Substitutions in a minibinder against RPP13-like protein 1

The starting design is an 81-residue minibinder that lays one strand alongside a strand of its target, putative disease resistance RPP13-like protein 1 from Prunus yedoensis var. nudiflora. Every structure and binding outcome here is predicted, not measured.

Target: MNLKICRPLLEWGLHRLTSLRVLCISGEDPDLVSFPPEKEMLLPESLVQLDIIGFPNLKYLGFQFLTSLESLKIWSCPKLTSIPEEGLSLSLTQLSIRECPVLEERCKPGKGQYWPSISHIPYIWIGGRKITTP

Starting design: HKKEFEVPEIEYEDLKVGAYIDKKNNIWVKMIRKKDGFTIILETSGDDIEEILELVRKALKSEKKYKIFKKKLKELEKLKQ

The predicted pose of the binder on its target:
């Protein structure tokens, strides 16, 4: 059985990286359907920036509440349908969603089902355009 | 426009691993799975460098290559000073 690079993260426990500030995962891995790949996998509470880029079959994001998270970038995940509404930090200042057509529609100002959960974020970029709220 | 110290990539089987220091003196570690380009990039101030090293050790599966990477990353950590 071929182990994915994510397997060492699960076995070792990302939460042990107590000073980790930035995590960027990117690639075309067709097997990644959910991130984190295990429901019990915790991301480090020190995390300030999370970038998730280029996963053609990723459908779900399910990370827990991250008290230090300031920036969330989700690019080129065409099948991604959800964000972890309860997991979004009050400290989040930047949300960038690009090339994620399903998620972009669900996050549209005023109409998207996720808009109430993200409308407080100071800097929202959807489809490469900054979102201005009246 | 960044000028930083960089460690040449270490390769073993399906994995490439590199490290560098950015302009803010933070340490970056990059791991790439060669077959599909899956990439993990980590940035730290250095307090958890030993834990990052254990992650790299599990991923590389080569003690010789791991020891080379460990030495180079520890040298980068000292250059932050």

Binder Thr39, Ile41 and Glu43 form backbone hydrogen bonds with target Ser26, Cys24, Val22 and Arg21. Between them, binder Ile40 and Leu42 face the target's nonpolar Ile5, Leu9 and Leu20, while the binder's first helix covers target Pro8, Leu9 and Trp12.

1. Does changing isoleucine 41 to leucine and glutamate 43 to aspartate sacrifice binding strength? Yes, predicted strength falls. The original residues pair with the target strand, and Glu43 forms a salt bridge with target Arg21. The mutant has no reliable pose, so neither substitution can be singled out.

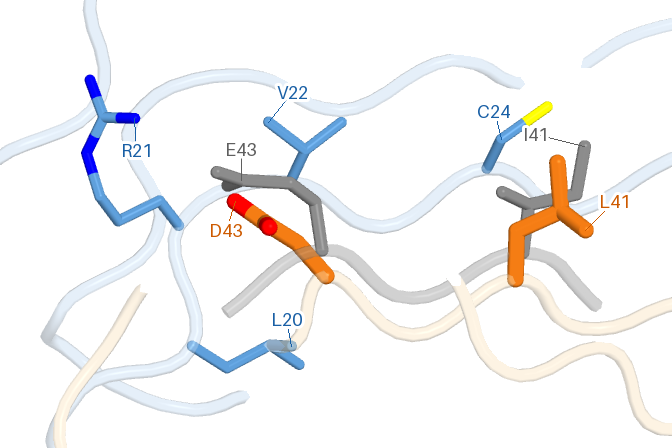
Isoleucine 41 to leucine and glutamate 43 to aspartate near target Arg21 and Cys24, with old side chains gray, new ones orange and target residues blue. In every panel, a dashed line is a polar contact in that particular model; some don't hold up in repeat predictions, and the text doesn't count them.

2. What verdict would you give threonine 44 to serine? Favourable; predicted binding goes up. Threonine only grazes target Ser19, whereas serine hydrogen-bonds to the backbone of target Ser19 and Leu20. Losing a methyl group may let the hydroxyl settle closer. Binder Ala59 also reaches target Leu9, and this mutant becomes the current lead.

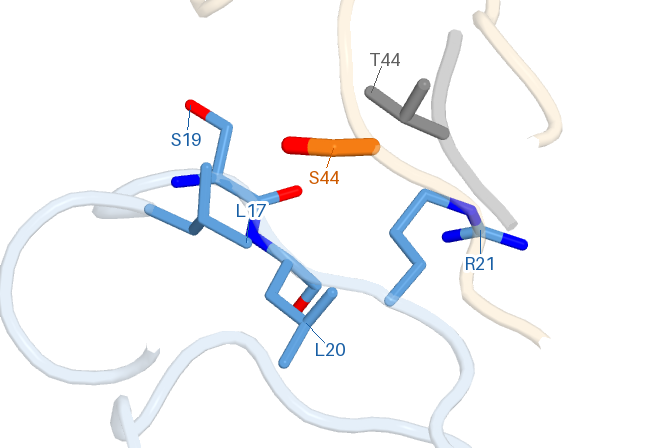
Threonine 44 to serine, beside target Ser19 and Leu20.

3. Does the mutant with methionine 31 to phenylalanine and leucine 42 to isoleucine outperform the current lead? No, it is predicted to underperform. The positions still touch target Leu9 and Leu20 respectively, and binder Ala59 leaves Leu9. Stiffer side chains may fit less well, but the contacts offer no clear cause.

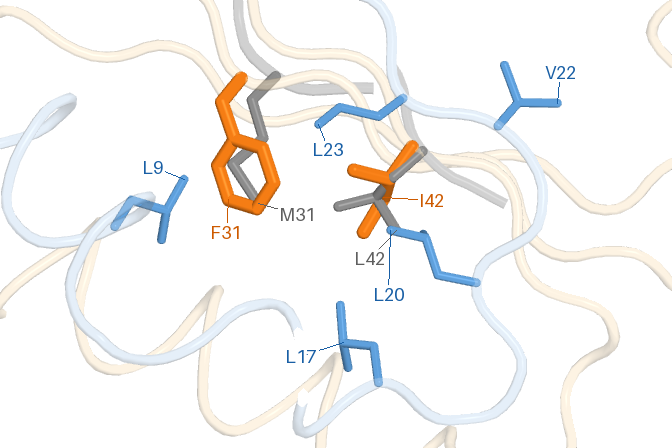
Methionine 31 to phenylalanine and leucine 42 to isoleucine, near target Leu9 and Leu20.

4. Is this binder improved by lysine 58 to isoleucine? It appears not; computed binding worsens. Both side chains rest against target Trp12, but binder Ser44 and Asp48 each lose a hydrogen bond to the target backbone. Isoleucine, branched close to the main chain, may sit less easily in this helix.

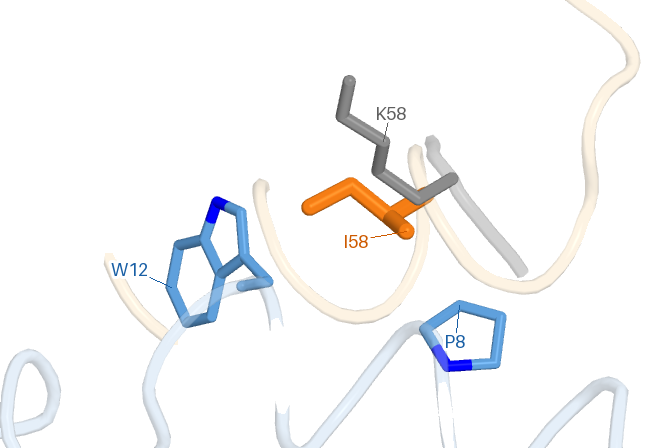
Lysine 58 to isoleucine, with target Pro8 and Trp12.

5. Is binding preserved with isoleucine 40 to valine? Yes, in the prediction it is essentially preserved. Isoleucine presses against target Leu9, which the shorter valine only brushes. This pose seems to tolerate a little less bulk, and the current lead stays.

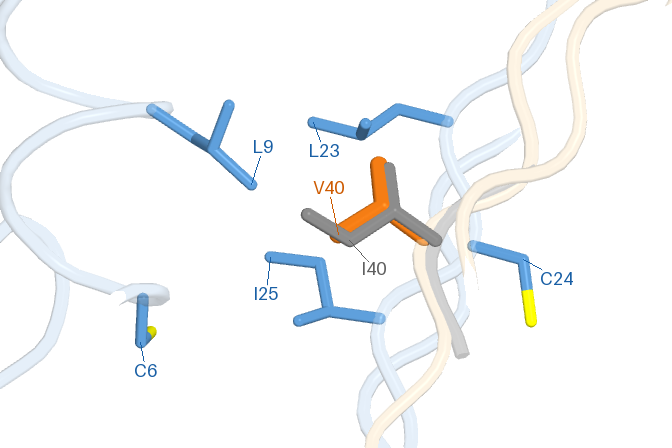
Isoleucine 40 to valine, near target Leu9 and Ile25.

6. Does changing threonine 39 to serine and serine 44 to valine sacrifice strength? Yes, modelled binding weakens. Ser39 keeps the backbone pairing with target Ser26 and adds a hydrogen bond, but Val44 loses the bonds to target Ser19 and Leu20. Valine's lack of a hydroxyl is a plausible cause, though the substitutions are not separated.

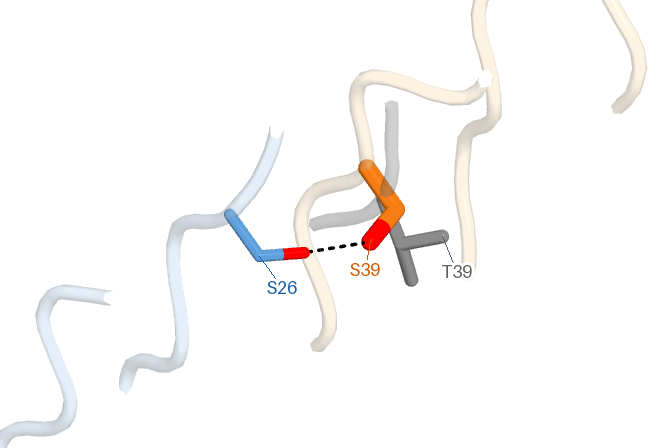
Threonine 39 to serine, beside target Ser26.

7. What verdict would you give glutamate 54 to leucine? Neutral; predicted binding is flat. Either side chain leans on target Trp12 from the binder's helix, suggesting that charge matters little at this spot. Glutamate is retained.

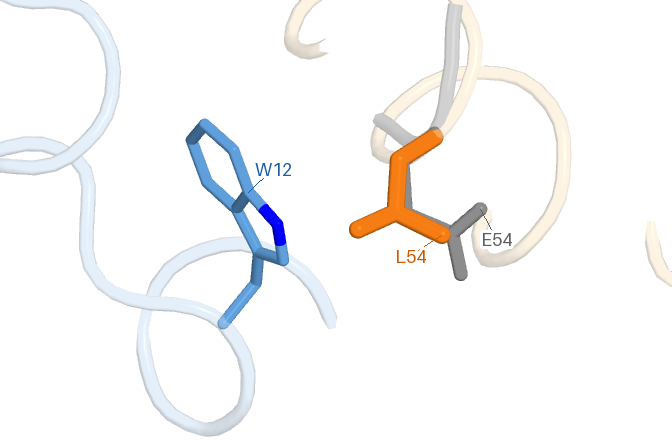
Glutamate 54 to leucine, beside target Trp12.

8. Does the isoleucine 52 to asparagine mutant outperform the current lead? No, its predicted binding is far worse. Ile52 hardly meets target Leu17, and the mutant cannot be placed reliably, so contacts explain little. A polar residue here may disturb the packing that positions the binder's own helix.

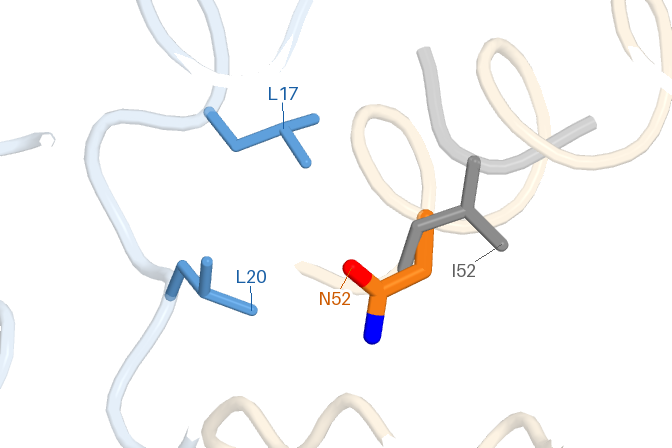
Isoleucine 52 to asparagine, near target Leu17 and Leu20.

9. Is this binder improved by phenylalanine 38 to glutamate with glutamate 77 to lysine? It appears so, by a wide predicted margin. Position 38 trades target Cys6, Ser26 and Phe55 for Lys4 and Ile5; the positive lysine may suit glutamate despite target Asp29 nearby. Position 77 has no lasting target contact either way. The pose shifts, bringing binder Trp28, Met31 and Arg33 onto target Arg21, Trp12 and Pro8 respectively, while the binder gives up its Glu43 salt bridge and Ser44 hydrogen bonds. Both substitutions join Ser44 in the current lead.

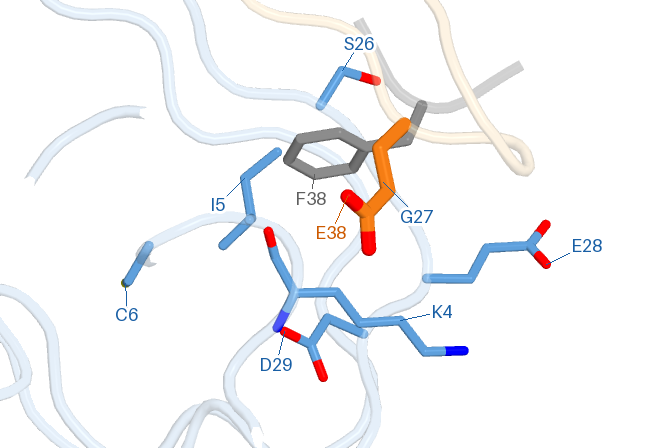
Phenylalanine 38 to glutamate, among target Lys4, Ile5, Cys6 and Asp29.

10. Is binding preserved with methionine 31 to glutamate? No, predicted binding is greatly reduced. Methionine lies against target Trp12, while glutamate finds no stable partner. The pose moves, and binder Arg33 leaves target Pro8 and Trp12. A carboxylate probably makes a poor cover for this nonpolar patch.

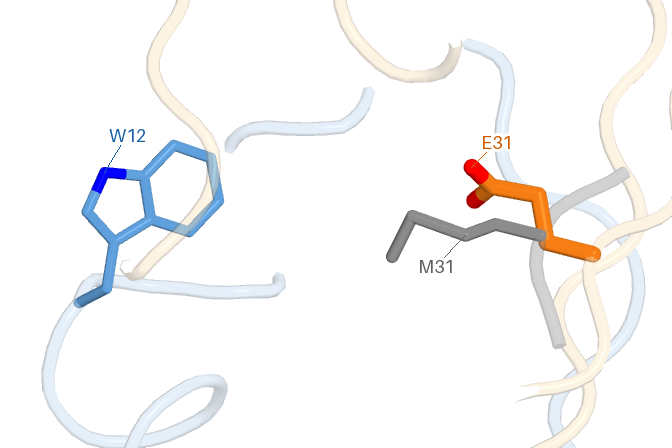
Methionine 31 to glutamate, with target Trp12.

11. Does changing glutamate 38 to phenylalanine sacrifice strength? Yes, the computed loss is large. The ring meets target Ile25 and Phe55 instead of Lys4 and Ile5, and binder Trp28 and Arg33 lose their hold on target Arg21, Pro8 and Trp12. Since binder Lys77 remains, this reversal points to Glu38 as the main source of the earlier gain.

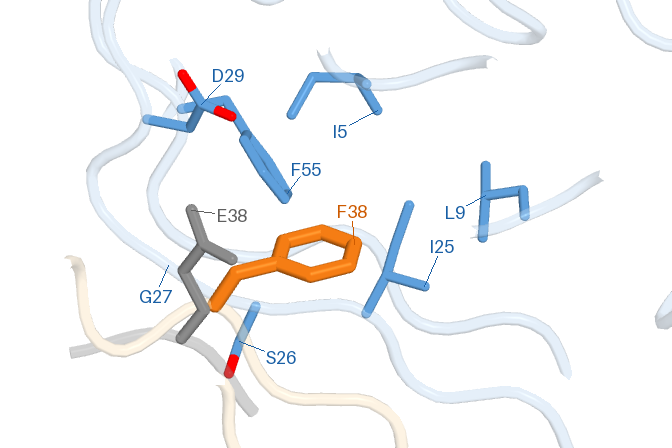
Glutamate 38 to phenylalanine, near target Ile5, Ile25 and Phe55.

12. What verdict would you give glutamate 43 to methionine with leucine 55 to methionine? Unfavourable; predicted binding goes down. Position 43 exchanges backbone bonds with target Arg21 and Val22 for contact with Leu9, Leu20 and Leu23. Position 55 moves from target Trp12 to Leu9 and Leu17. The new packing apparently fails to repay what the shifted pose loses.

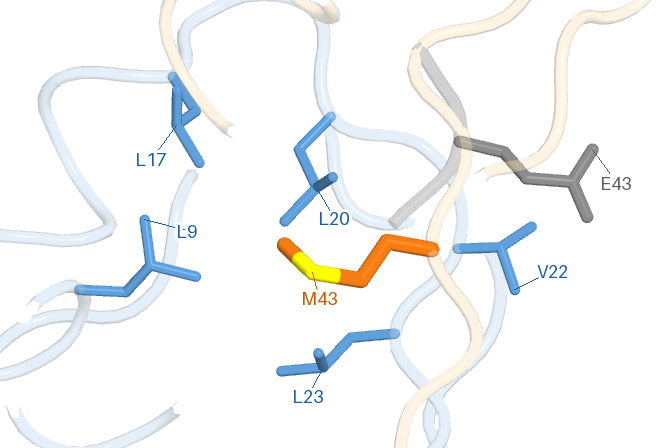
Glutamate 43 to methionine, near target Leu20, Val22 and Leu23.

13. Does the mutant with isoleucine 21 to leucine and glutamate 38 to lysine outperform the current lead? No, it is expected to underperform. Neither residue at 21 steadily touches the target. Lys38 leaves target Lys4 and Ile5 for a salt bridge with Glu28, and binder Met31 comes off target Trp12. That bridge may favour a poorer overall pose.

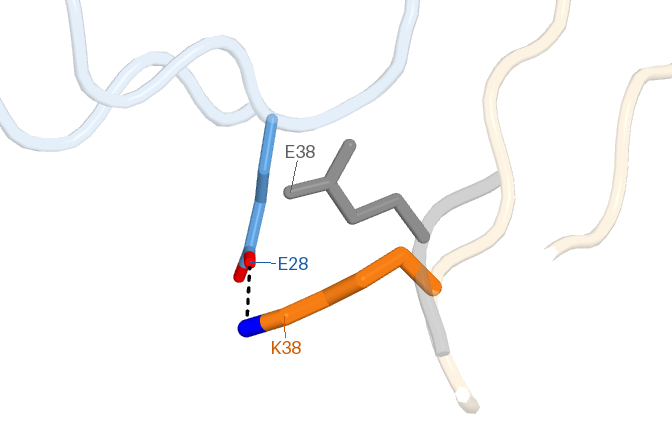
Glutamate 38 to lysine beside target Glu28, with the old binder overlaid on the new pose.

14. Is this binder improved by glutamate 43 to isoleucine? It appears not; modelled binding worsens. Isoleucine touches target Leu23, but the pose shifts and the backbone bonds to target Arg21 and Val22 disappear. As with methionine, a nonpolar side chain may draw the strand out of alignment.

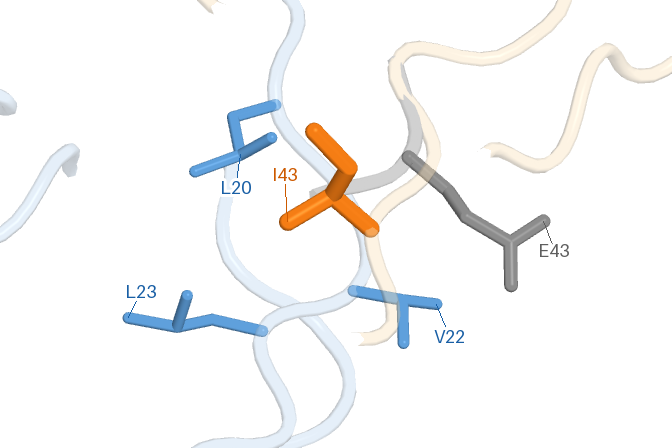
Glutamate 43 to isoleucine, near target Val22 and Leu23.

15. Is binding preserved with glutamate 51 to alanine? No, it is predicted to decline. Glutamate nestles against target Leu17 and Thr18 and hydrogen-bonds to the latter. Alanine's methyl group cannot make those bonds and meets target Arg16 in an altered pose, suggesting the loss of a polar anchor.

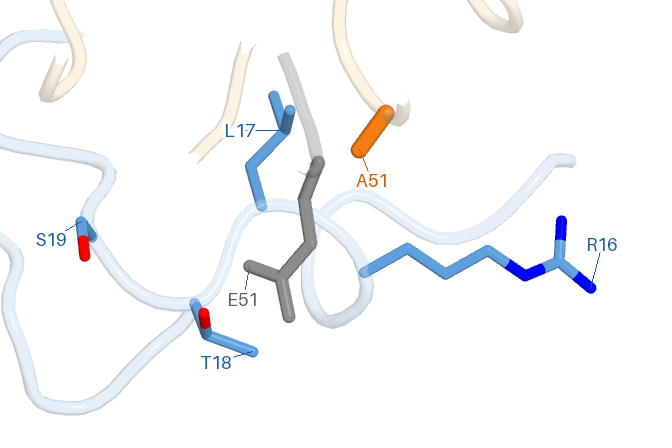
Glutamate 51 to alanine, beside target Arg16, Leu17 and Thr18.

16. Does isoleucine 40 to tryptophan sacrifice strength? Yes, predicted strength drops sharply. Isoleucine fits among target Ile5, Pro8, Leu9 and Trp12, whereas tryptophan contacts Ile5 and Ile25. Binder Met31 and Arg33 also lose target Trp12, as though the large ring pries this patch apart.

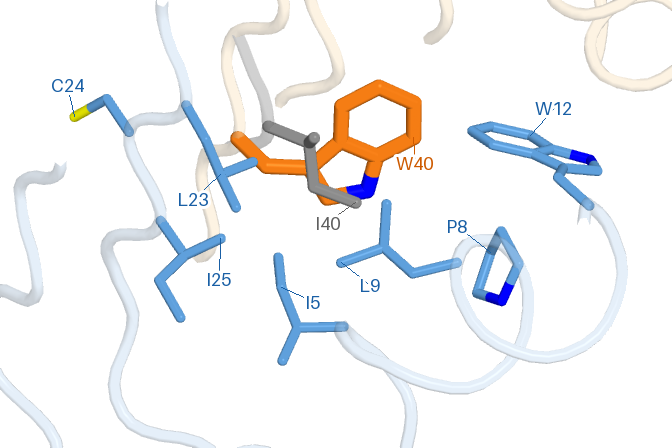
Isoleucine 40 to tryptophan, among target Ile5, Pro8, Leu9, Trp12 and Ile25.

17. What verdict would you give threonine 39 to serine with leucine 42 to isoleucine? Very unfavourable; computed binding falls steeply. The pose shifts, position 39 loses its backbone bond to target Ser26, and position 42 loses target Trp12 and Leu20. Side-chain shape may help align this strand. Each substitution appears in an earlier weaker mutant, but neither is tested alone.

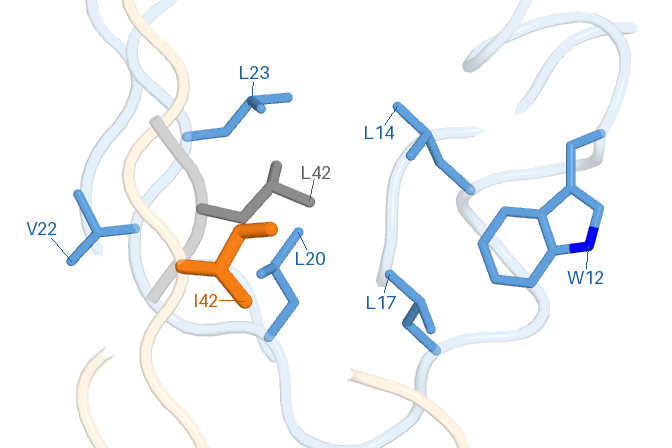
Leucine 42 to isoleucine, near target Trp12 and Leu20.

The best design is mutant 9, carrying threonine 44 to serine, phenylalanine 38 to glutamate and glutamate 77 to lysine. Its interface is confidently modelled, and it is predicted to bind far better than the start.

Final design: HKKEFEVPEIEYEDLKVGAYIDKKNNIWVKMIRKKDGETIILESSGDDIEEILELVRKALKSEKKYKIFKKKLKELKKLKQ

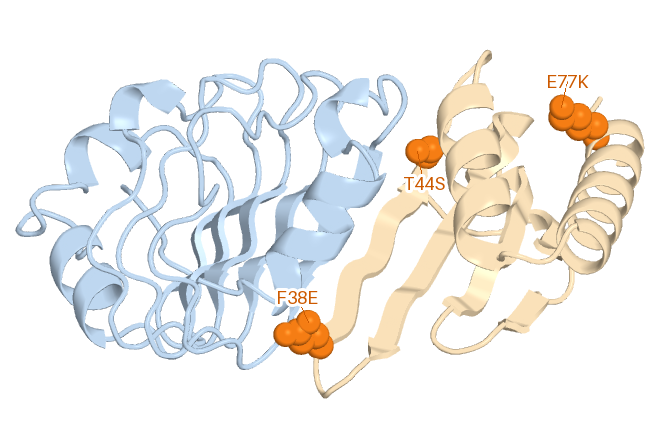
The final complex, with the target pale blue, the binder pale orange and side chains that differ from the start as orange spheres.

What does this target want from a binder? The predictions favour a strand paired through binder Thr39, Ile41 and Glu43, with medium-sized nonpolar side chains at binder positions 31, 40, 42 and 55 gathered around target Trp12. They favour glutamate at 38 beside target Lys4, and at 51 to bond with target Thr18. Serine at 44 helps in the earlier pose, though its hydrogen bonds do not persist. They argue against glutamate at 31, phenylalanine and probably lysine at 38, a bulky ring at 40, nonpolar replacements at 43, alanine at 51, asparagine at 52 and isoleucine at 58.